The target was a PEGA domain-containing protein from Myxococcia, possibly one domain of it: MTSDDAILYLKSNVRDAQLYIDGRFIAPLDALGGGVAVGPGTHRLELRREDYFSSYLELRVAHAERRKIVMNMAVTLP

The starting binder was a nanobody, numbered here sequentially along its chain: QVQLQESGGGLVQAGGSLRLSCAASGGTSSIRLIGWFRQAPGKEREFVAASGWNKDKTYYADSVRGRFTISRDNAKNTVYLEMNSLKPEDTAVYYCAALGLGPTDGGERYARFFWGQGTQVTVSS

A model of the two together, with the target as the first chain:
């Protein structure tokens, strides 16, 4: 983490959804315990979970921004 | 600050087995997730397996599911990776990694990774 990093605080209806940022695995959401640091600029967020459609969000964050993000997921058909 | 010490790497024949250990010390109460990443020469570091620190939930990369098993011994602050049915493509430096909470500077918390030094696993054909 640098002084330029933004911090993202993510919530989802699927608490153990696996977070990927820019194609890289980070952690399940319920393991983060706080925010996650990313550099300023454009990032692609993805939540993955078995039996759910993946959720995607592309966002641009400013230098030292703190942002709360909600990314809900829908179940796949039974 | 969390410190991680890997052991158990080495040379093994294809089809063989190996167990890696990672001992955690220094601020282990802040750990939320602990596991393993690996990096082969010329490739990016990739996720292998992870376990919740205080929860029994485990996660595996598709390439290792069914062959590798992660476990932990919380009394010893140690996580293990049992690697079975090893293949030459499993050859890599394996890094223990812990996801923990950073300092509460300015009242804000963020997750950060803590890394071990790595241990070499070489699978010969």
């Amino acid at each position: 983490m640098t002084s330029d990093d933004a911090i993202l605080y993510l919530k989802s209806n699927v608490r153990d959804a696996q977070l990927y940022i820019d194609g890289r695995f980070i952690a399940p959401l319920d393991a983060l315990g706080g925010g996650v640091a990313v550099g300023p600029g454009t990032h692609r967020l993805e939540l993955r979970r078995e039996d759910y459609f993946s959720s995607y969000l592309e966002l641009r964050v400013a230098h030292a921004e703190r942002r709360k993000i909600v990314m809900n997921m829908a179940v796949t058909l039974p | 600050q969390v410190q991680l010490q890997e052991s158990g790497g080495g040379l093994v024949q294809a089809g063989g087995s190996l167990r890696l250990s990672c001992a955690a010390s220094g601020g282990t109460s802040s750990i939320r997730l602990i596991g393993w990443f690996r990096q082969a020469p010329g490739k990016e570091r990739e996720f292998v397996a992870a376990s919740g620190w205080n929860k029994d939930k485990t996660y595996y990369a598709d390439s290792v599911r069914g062959r590798f098993t992660i476990s932990r011994d919380n009394a010893k602050n140690t996580v293990y990776l049992e690697m079975n049915s090893l293949k030459p493509e499993d050859t890599a430096v394996y890094y223990c990694a812990a996801l923990g909470l950073g300092p509460t500077d300015g009242g804000e918390r963020y997750a950060r990774f803590f890394w071990g030094q790595g241990t070499q696993v070489t699978v010969s054909s």

The site comprised the target's strand from R24 to P28, a short helix from D30 to L32, the G33–G34 loop and the strand beginning at G35, with M1, I7 and R66 nearby. Binder F47, Y59 and F113 lay against the first strand, R32, L33 and L99 met the helix, and CDR3 paired with the backbone of target G35. All structures and outcomes were computed rather than measured, with each substitution judged by how well the predicted interface scored.

The first step, G52L in CDR2, was strongly favored by the calculation. The glycine had made no stable contact, whereas the leucine packed on target P28. Binder L33 moved from target P28 and A31 to F25, and binder R32 gained a hydrogen bond to the backbone of target A31. A modest aliphatic side chain may have helped seat the loops, and this variant became the running best.

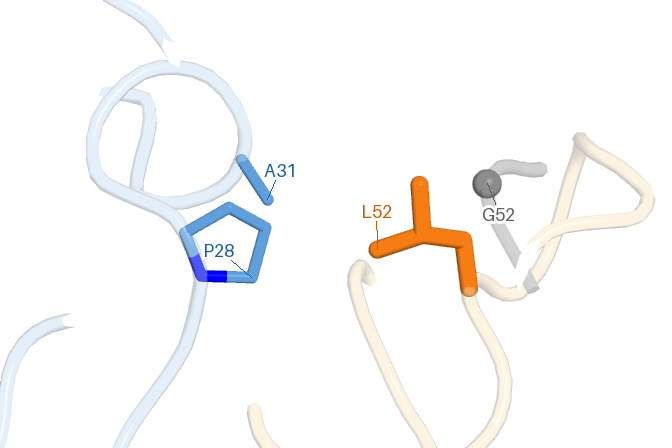
G52L beside target P28 and A31, with the old residue in gray, the new in orange and the target in blue. In every panel, a dashed line is a polar contact in that particular model; the description keeps to bonds found in a majority of the models.

The pair R32Y and L52Y ranked far lower. Binder Y52 reached target P28, D30 and A31 and hydrogen-bonded to D30, but Y32 lacked the arginine's hydrogen bond to the backbone of target A31. That loss, or crowding of the helix by two rings, could have been responsible.

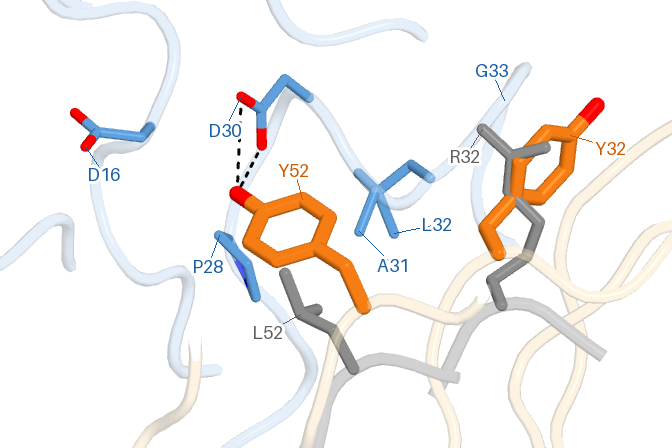
R32Y and L52Y with target P28, D30, A31, L32 and G33.

Together, L99W and D105A in CDR3 were predicted to destabilize the complex severely, and the binder could no longer be placed reliably. Binder L99 had lightly touched target I26, A27 and L32, while D105 had grazed target R66. Tryptophan may have been too bulky, although the loss of an acid near R66 could also have mattered.

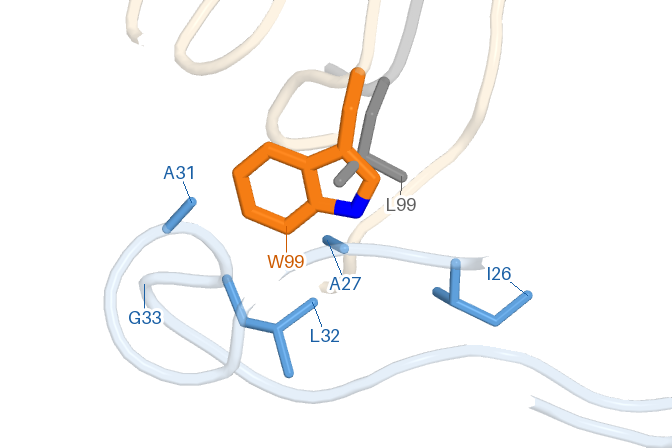
L99W with target I26, A27, A31, L32 and G33.

Y110S was strongly disfavored. The tyrosine had rested on target M1, I7 and G35, whereas serine only brushed M1 and G35. A small polar side chain probably left this largely nonpolar patch uncovered.

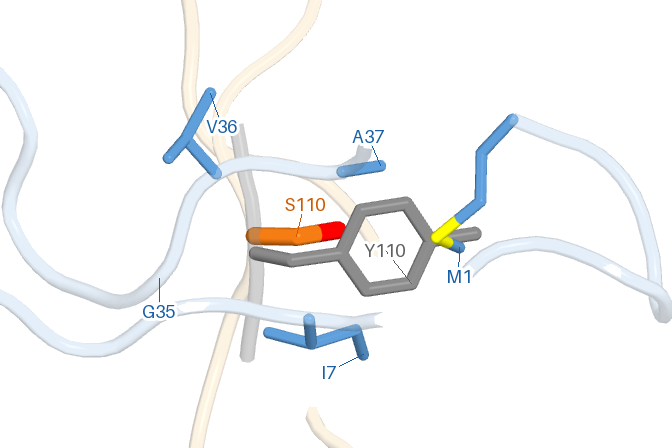
Y110S with target M1, I7, G35, V36 and A37.

K57R in CDR2 was predicted to be harmless but no improvement, and was not retained. The lysine had no persistent partner, and the arginine formed salt bridges with target D16 and D30. Exposed charge pairs often barely repay the cost of shedding water, which may explain the indifference.

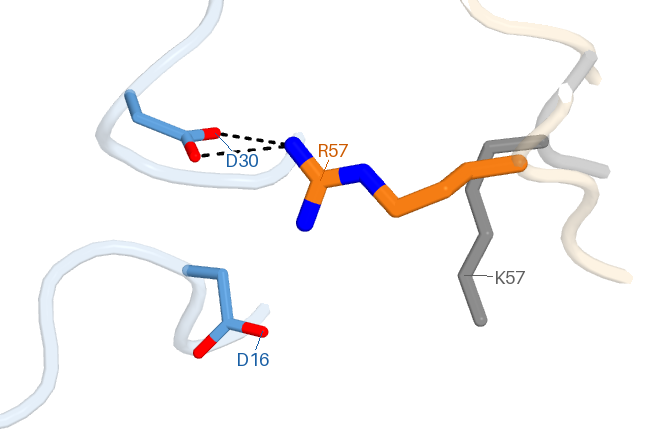
K57R with target D16 and D30.

R109Y was inferior by the score. The main-chain hydrogen bond to target G35 survived, while binder F37 and E108 lost their packing on target R24 and Y9, respectively. The contacts at position 109 itself did not explain the decline.

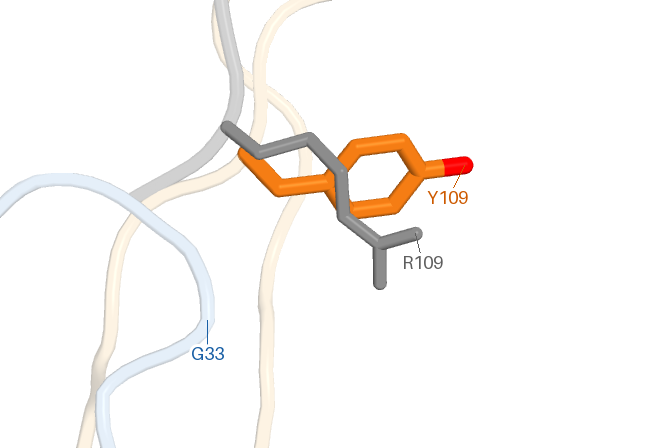
R109Y near target G33.

Combining R32V with Y59V ranked much lower and left no dependable binding mode. Binder R32 had hydrogen-bonded to and packed on target A31, and Y59 had covered target Q18, F25 and P28. Valine offers neither a side-chain donor nor a broad ring, so either loss was a plausible cause.

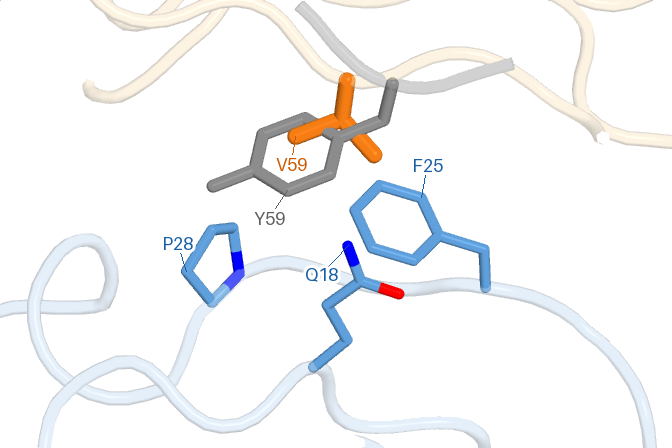
Y59V with target Q18, F25 and P28.

A50L in CDR2 was predicted to be very harmful, and the complex again had no trustworthy arrangement. The alanine had just reached target F25. This slight contact may have marked a space too tight for leucine.

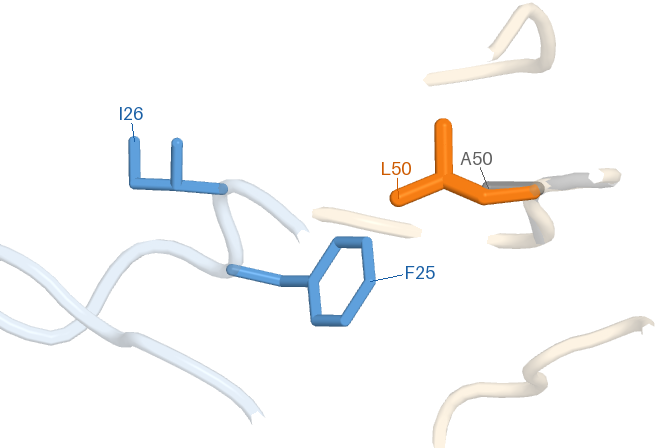
A50L, laid onto the earlier design's pose, with target F25 and I26.

The calculation disfavored L52F with Y110V. Binder F52 packed on target D30 and A31 instead of P28, while V110 kept the tyrosine's partners, target M1, I7 and G35. Binder Y59 also left target F25. The shifted ring or the smaller surface of valine could have been responsible, and the running best still carried G52L alone.

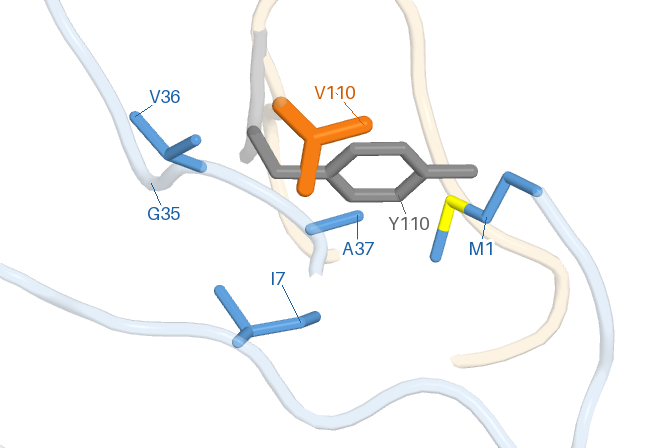
Y110V with target M1, I7, G35, V36 and A37.

S30G with F113Y ranked higher and became the running best. Binder position 30, in CDR1, had no lasting contact before or after. Y113 kept the packing on target I26 and added a hydrogen bond to its backbone, a natural use for a hydroxyl beside a strand. Binder R32 gained target L32, L33 returned to target P28 as L52 loosened from it, and E44 recovered a salt bridge with target R24 seen in the starting design. The new hydrogen bond was the more evident explanation, but neither substitution was tested alone.

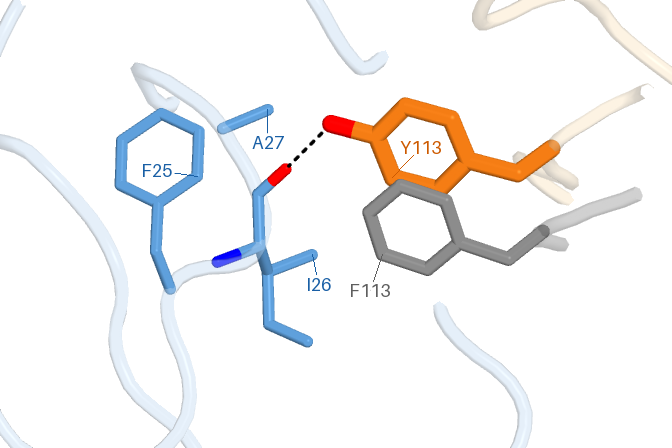
F113Y with target F25, I26 and A27.

L101M with Y110P was predicted to destabilize the complex. Methionine lost the leucine's contact with target G33, while proline added target I7 and V36 to the tyrosine's M1 and A37. Binder R32 and L99 both lost their packing on target L32, so the wider contacts of proline may have come at the expense of the fit around the helix.

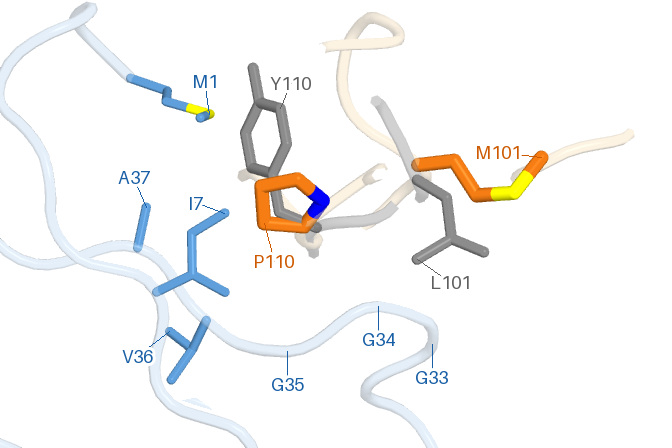
Y110P and L101M with target M1, I7 and G33 through A37.

G102V left the ranking essentially unchanged and was not carried forward. Neither residue engaged the target steadily, which suggested that this CDR3 position lay outside the interface.

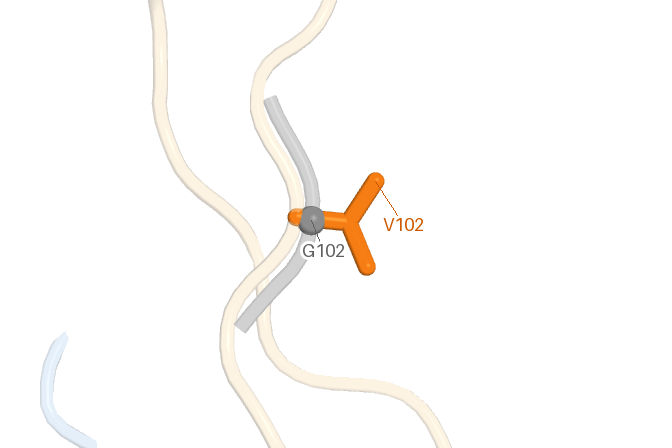
G102V, with no target residue close enough to be drawn.

The calculation strongly disfavored L52V with A111Y. Position 52 touched the target only lightly with either side chain. Binder A111 had packed on target L32, whereas Y111 lay on target G33 and G34, keeping the backbone bond to G35 and adding one to A37. Binder R32 lost target L32 and L99 lost target A31, suggesting that the ring had displaced the binder from the helix.

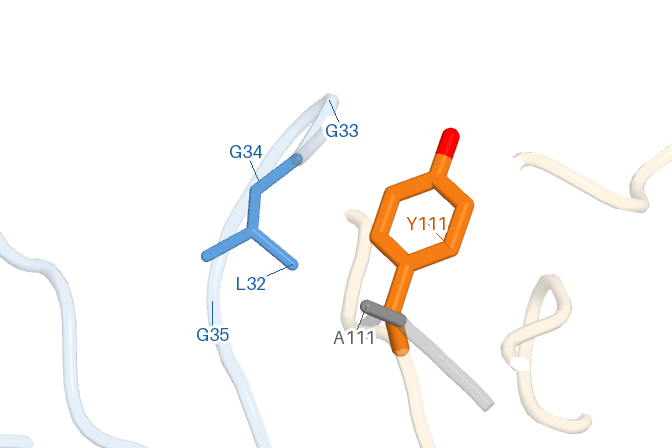
A111Y with target L32, G33, G34 and G35.

R32M was markedly inferior by the score. Methionine preserved the packing on target A31, L32 and G33 but could not donate the hydrogen bond to the A31 backbone. Since carbonyls at the end of a helix welcome a positively charged donor, the arginine's polar tip was probably important. The earlier tyrosine and valine variants were consistent with this reading.

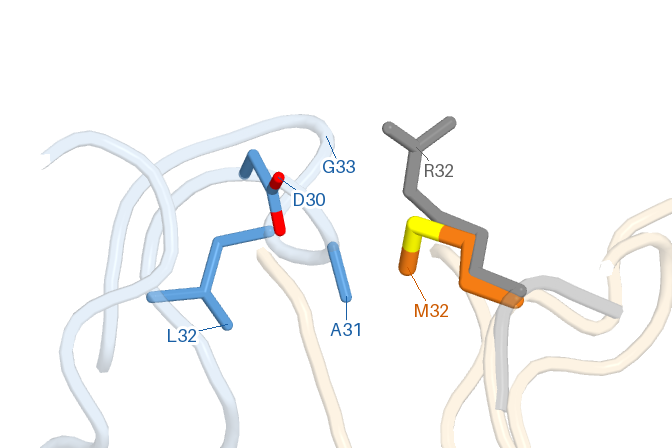
R32M with target D30, A31, L32 and G33.

L33Q with L99I ranked far lower and yielded no reliable pose. The binder's L33 had packed on target A27 and P28, and its L99 on target A31 and L32. Either a polar amide or an altered branch point could have disturbed this nonpolar center.

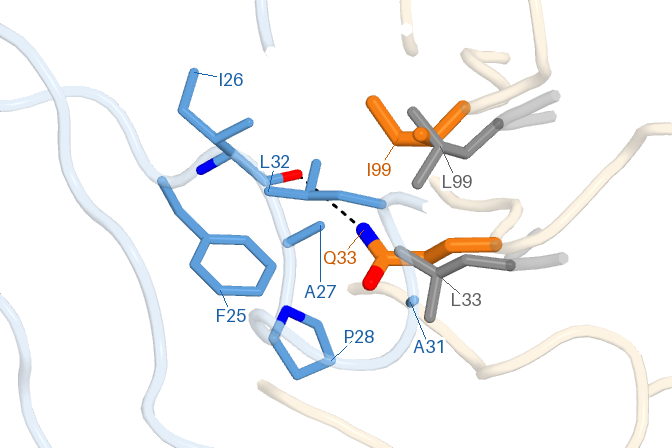
L33Q and L99I with target F25 through P28, A31 and L32.

Alone, L52V was predicted to be harmless, though it offered no gain and was not kept. The leucine's faint contacts with target P28 and A31 disappeared without evident cost. This pointed to A111Y as the damaging member of the earlier pair, and suggested that direct packing by L52 mattered little in this background.

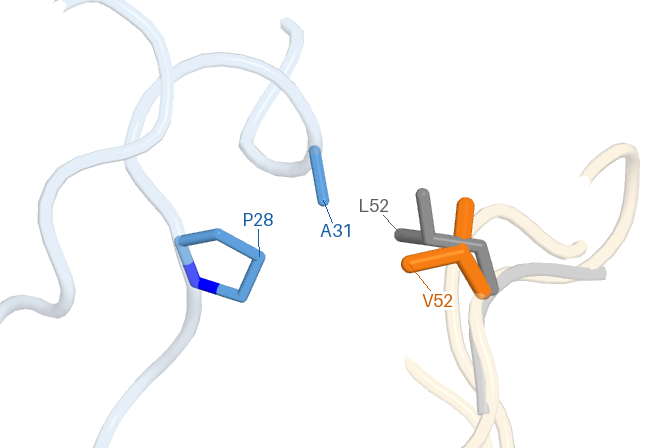
L52V with target P28 and A31.

L99I by itself was predicted to be strongly harmful. Isoleucine packed on target A27 instead of A31 and L32, and binder E44 lost its salt bridge with target R24. Because the two side chains are isomers, shape probably mattered more than hydrophobicity. This substitution could account for the decline seen with L33Q, leaving the effect of glutamine unresolved.

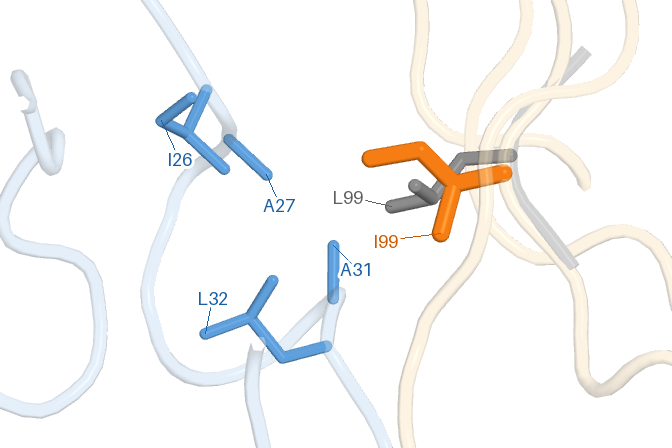
L99I with target I26, A27, A31 and L32.

The best design overall carried S30G, G52L and F113Y, ranked far above the start and had a confidently predicted interface: QVQLQESGGGLVQAGGSLRLSCAASGGTSGIRLIGWFRQAPGKEREFVAASLWNKDKTYYADSVRGRFTISRDNAKNTVYLEMNSLKPEDTAVYYCAALGLGPTDGGERYARYFWGQGTQVTVSS

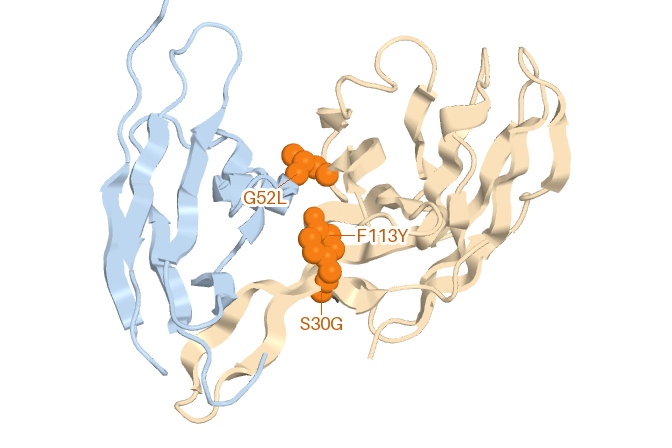
The final complex, with the target in pale blue, the binder in pale orange and the side chains that differ from the start as orange spheres.

The predictions favored a close nonpolar fit around the target's helix, bordered by hydrogen bonds to its backbone. On the binder, this meant arginine at 32 to bond to target A31, leucine at 99 against target A31 and L32, and a small residue at 111, whose main chain joined that of R109 in pairing with target G35. Tyrosine was preferred at 110, over target M1, and at 113, beside target I26, although the latter was assessed only with G30. Position 52 favored leucine over glycine and later tolerated valine, while aromatic residues there appeared only in lower-ranking pairs. Binder L33, F47, Y59 and L101 supplied further packing, and E44 and E108 paired with target R24 and R66, but none was varied alone.

The calculation argued against added bulk at 50 or 111, isoleucine at 99, loss of the arginine at 32, tyrosine at 109 and serine at 110. Extra salt bridges from position 57 brought no predicted benefit, so the placement and shape of contacts appeared to matter more than their number.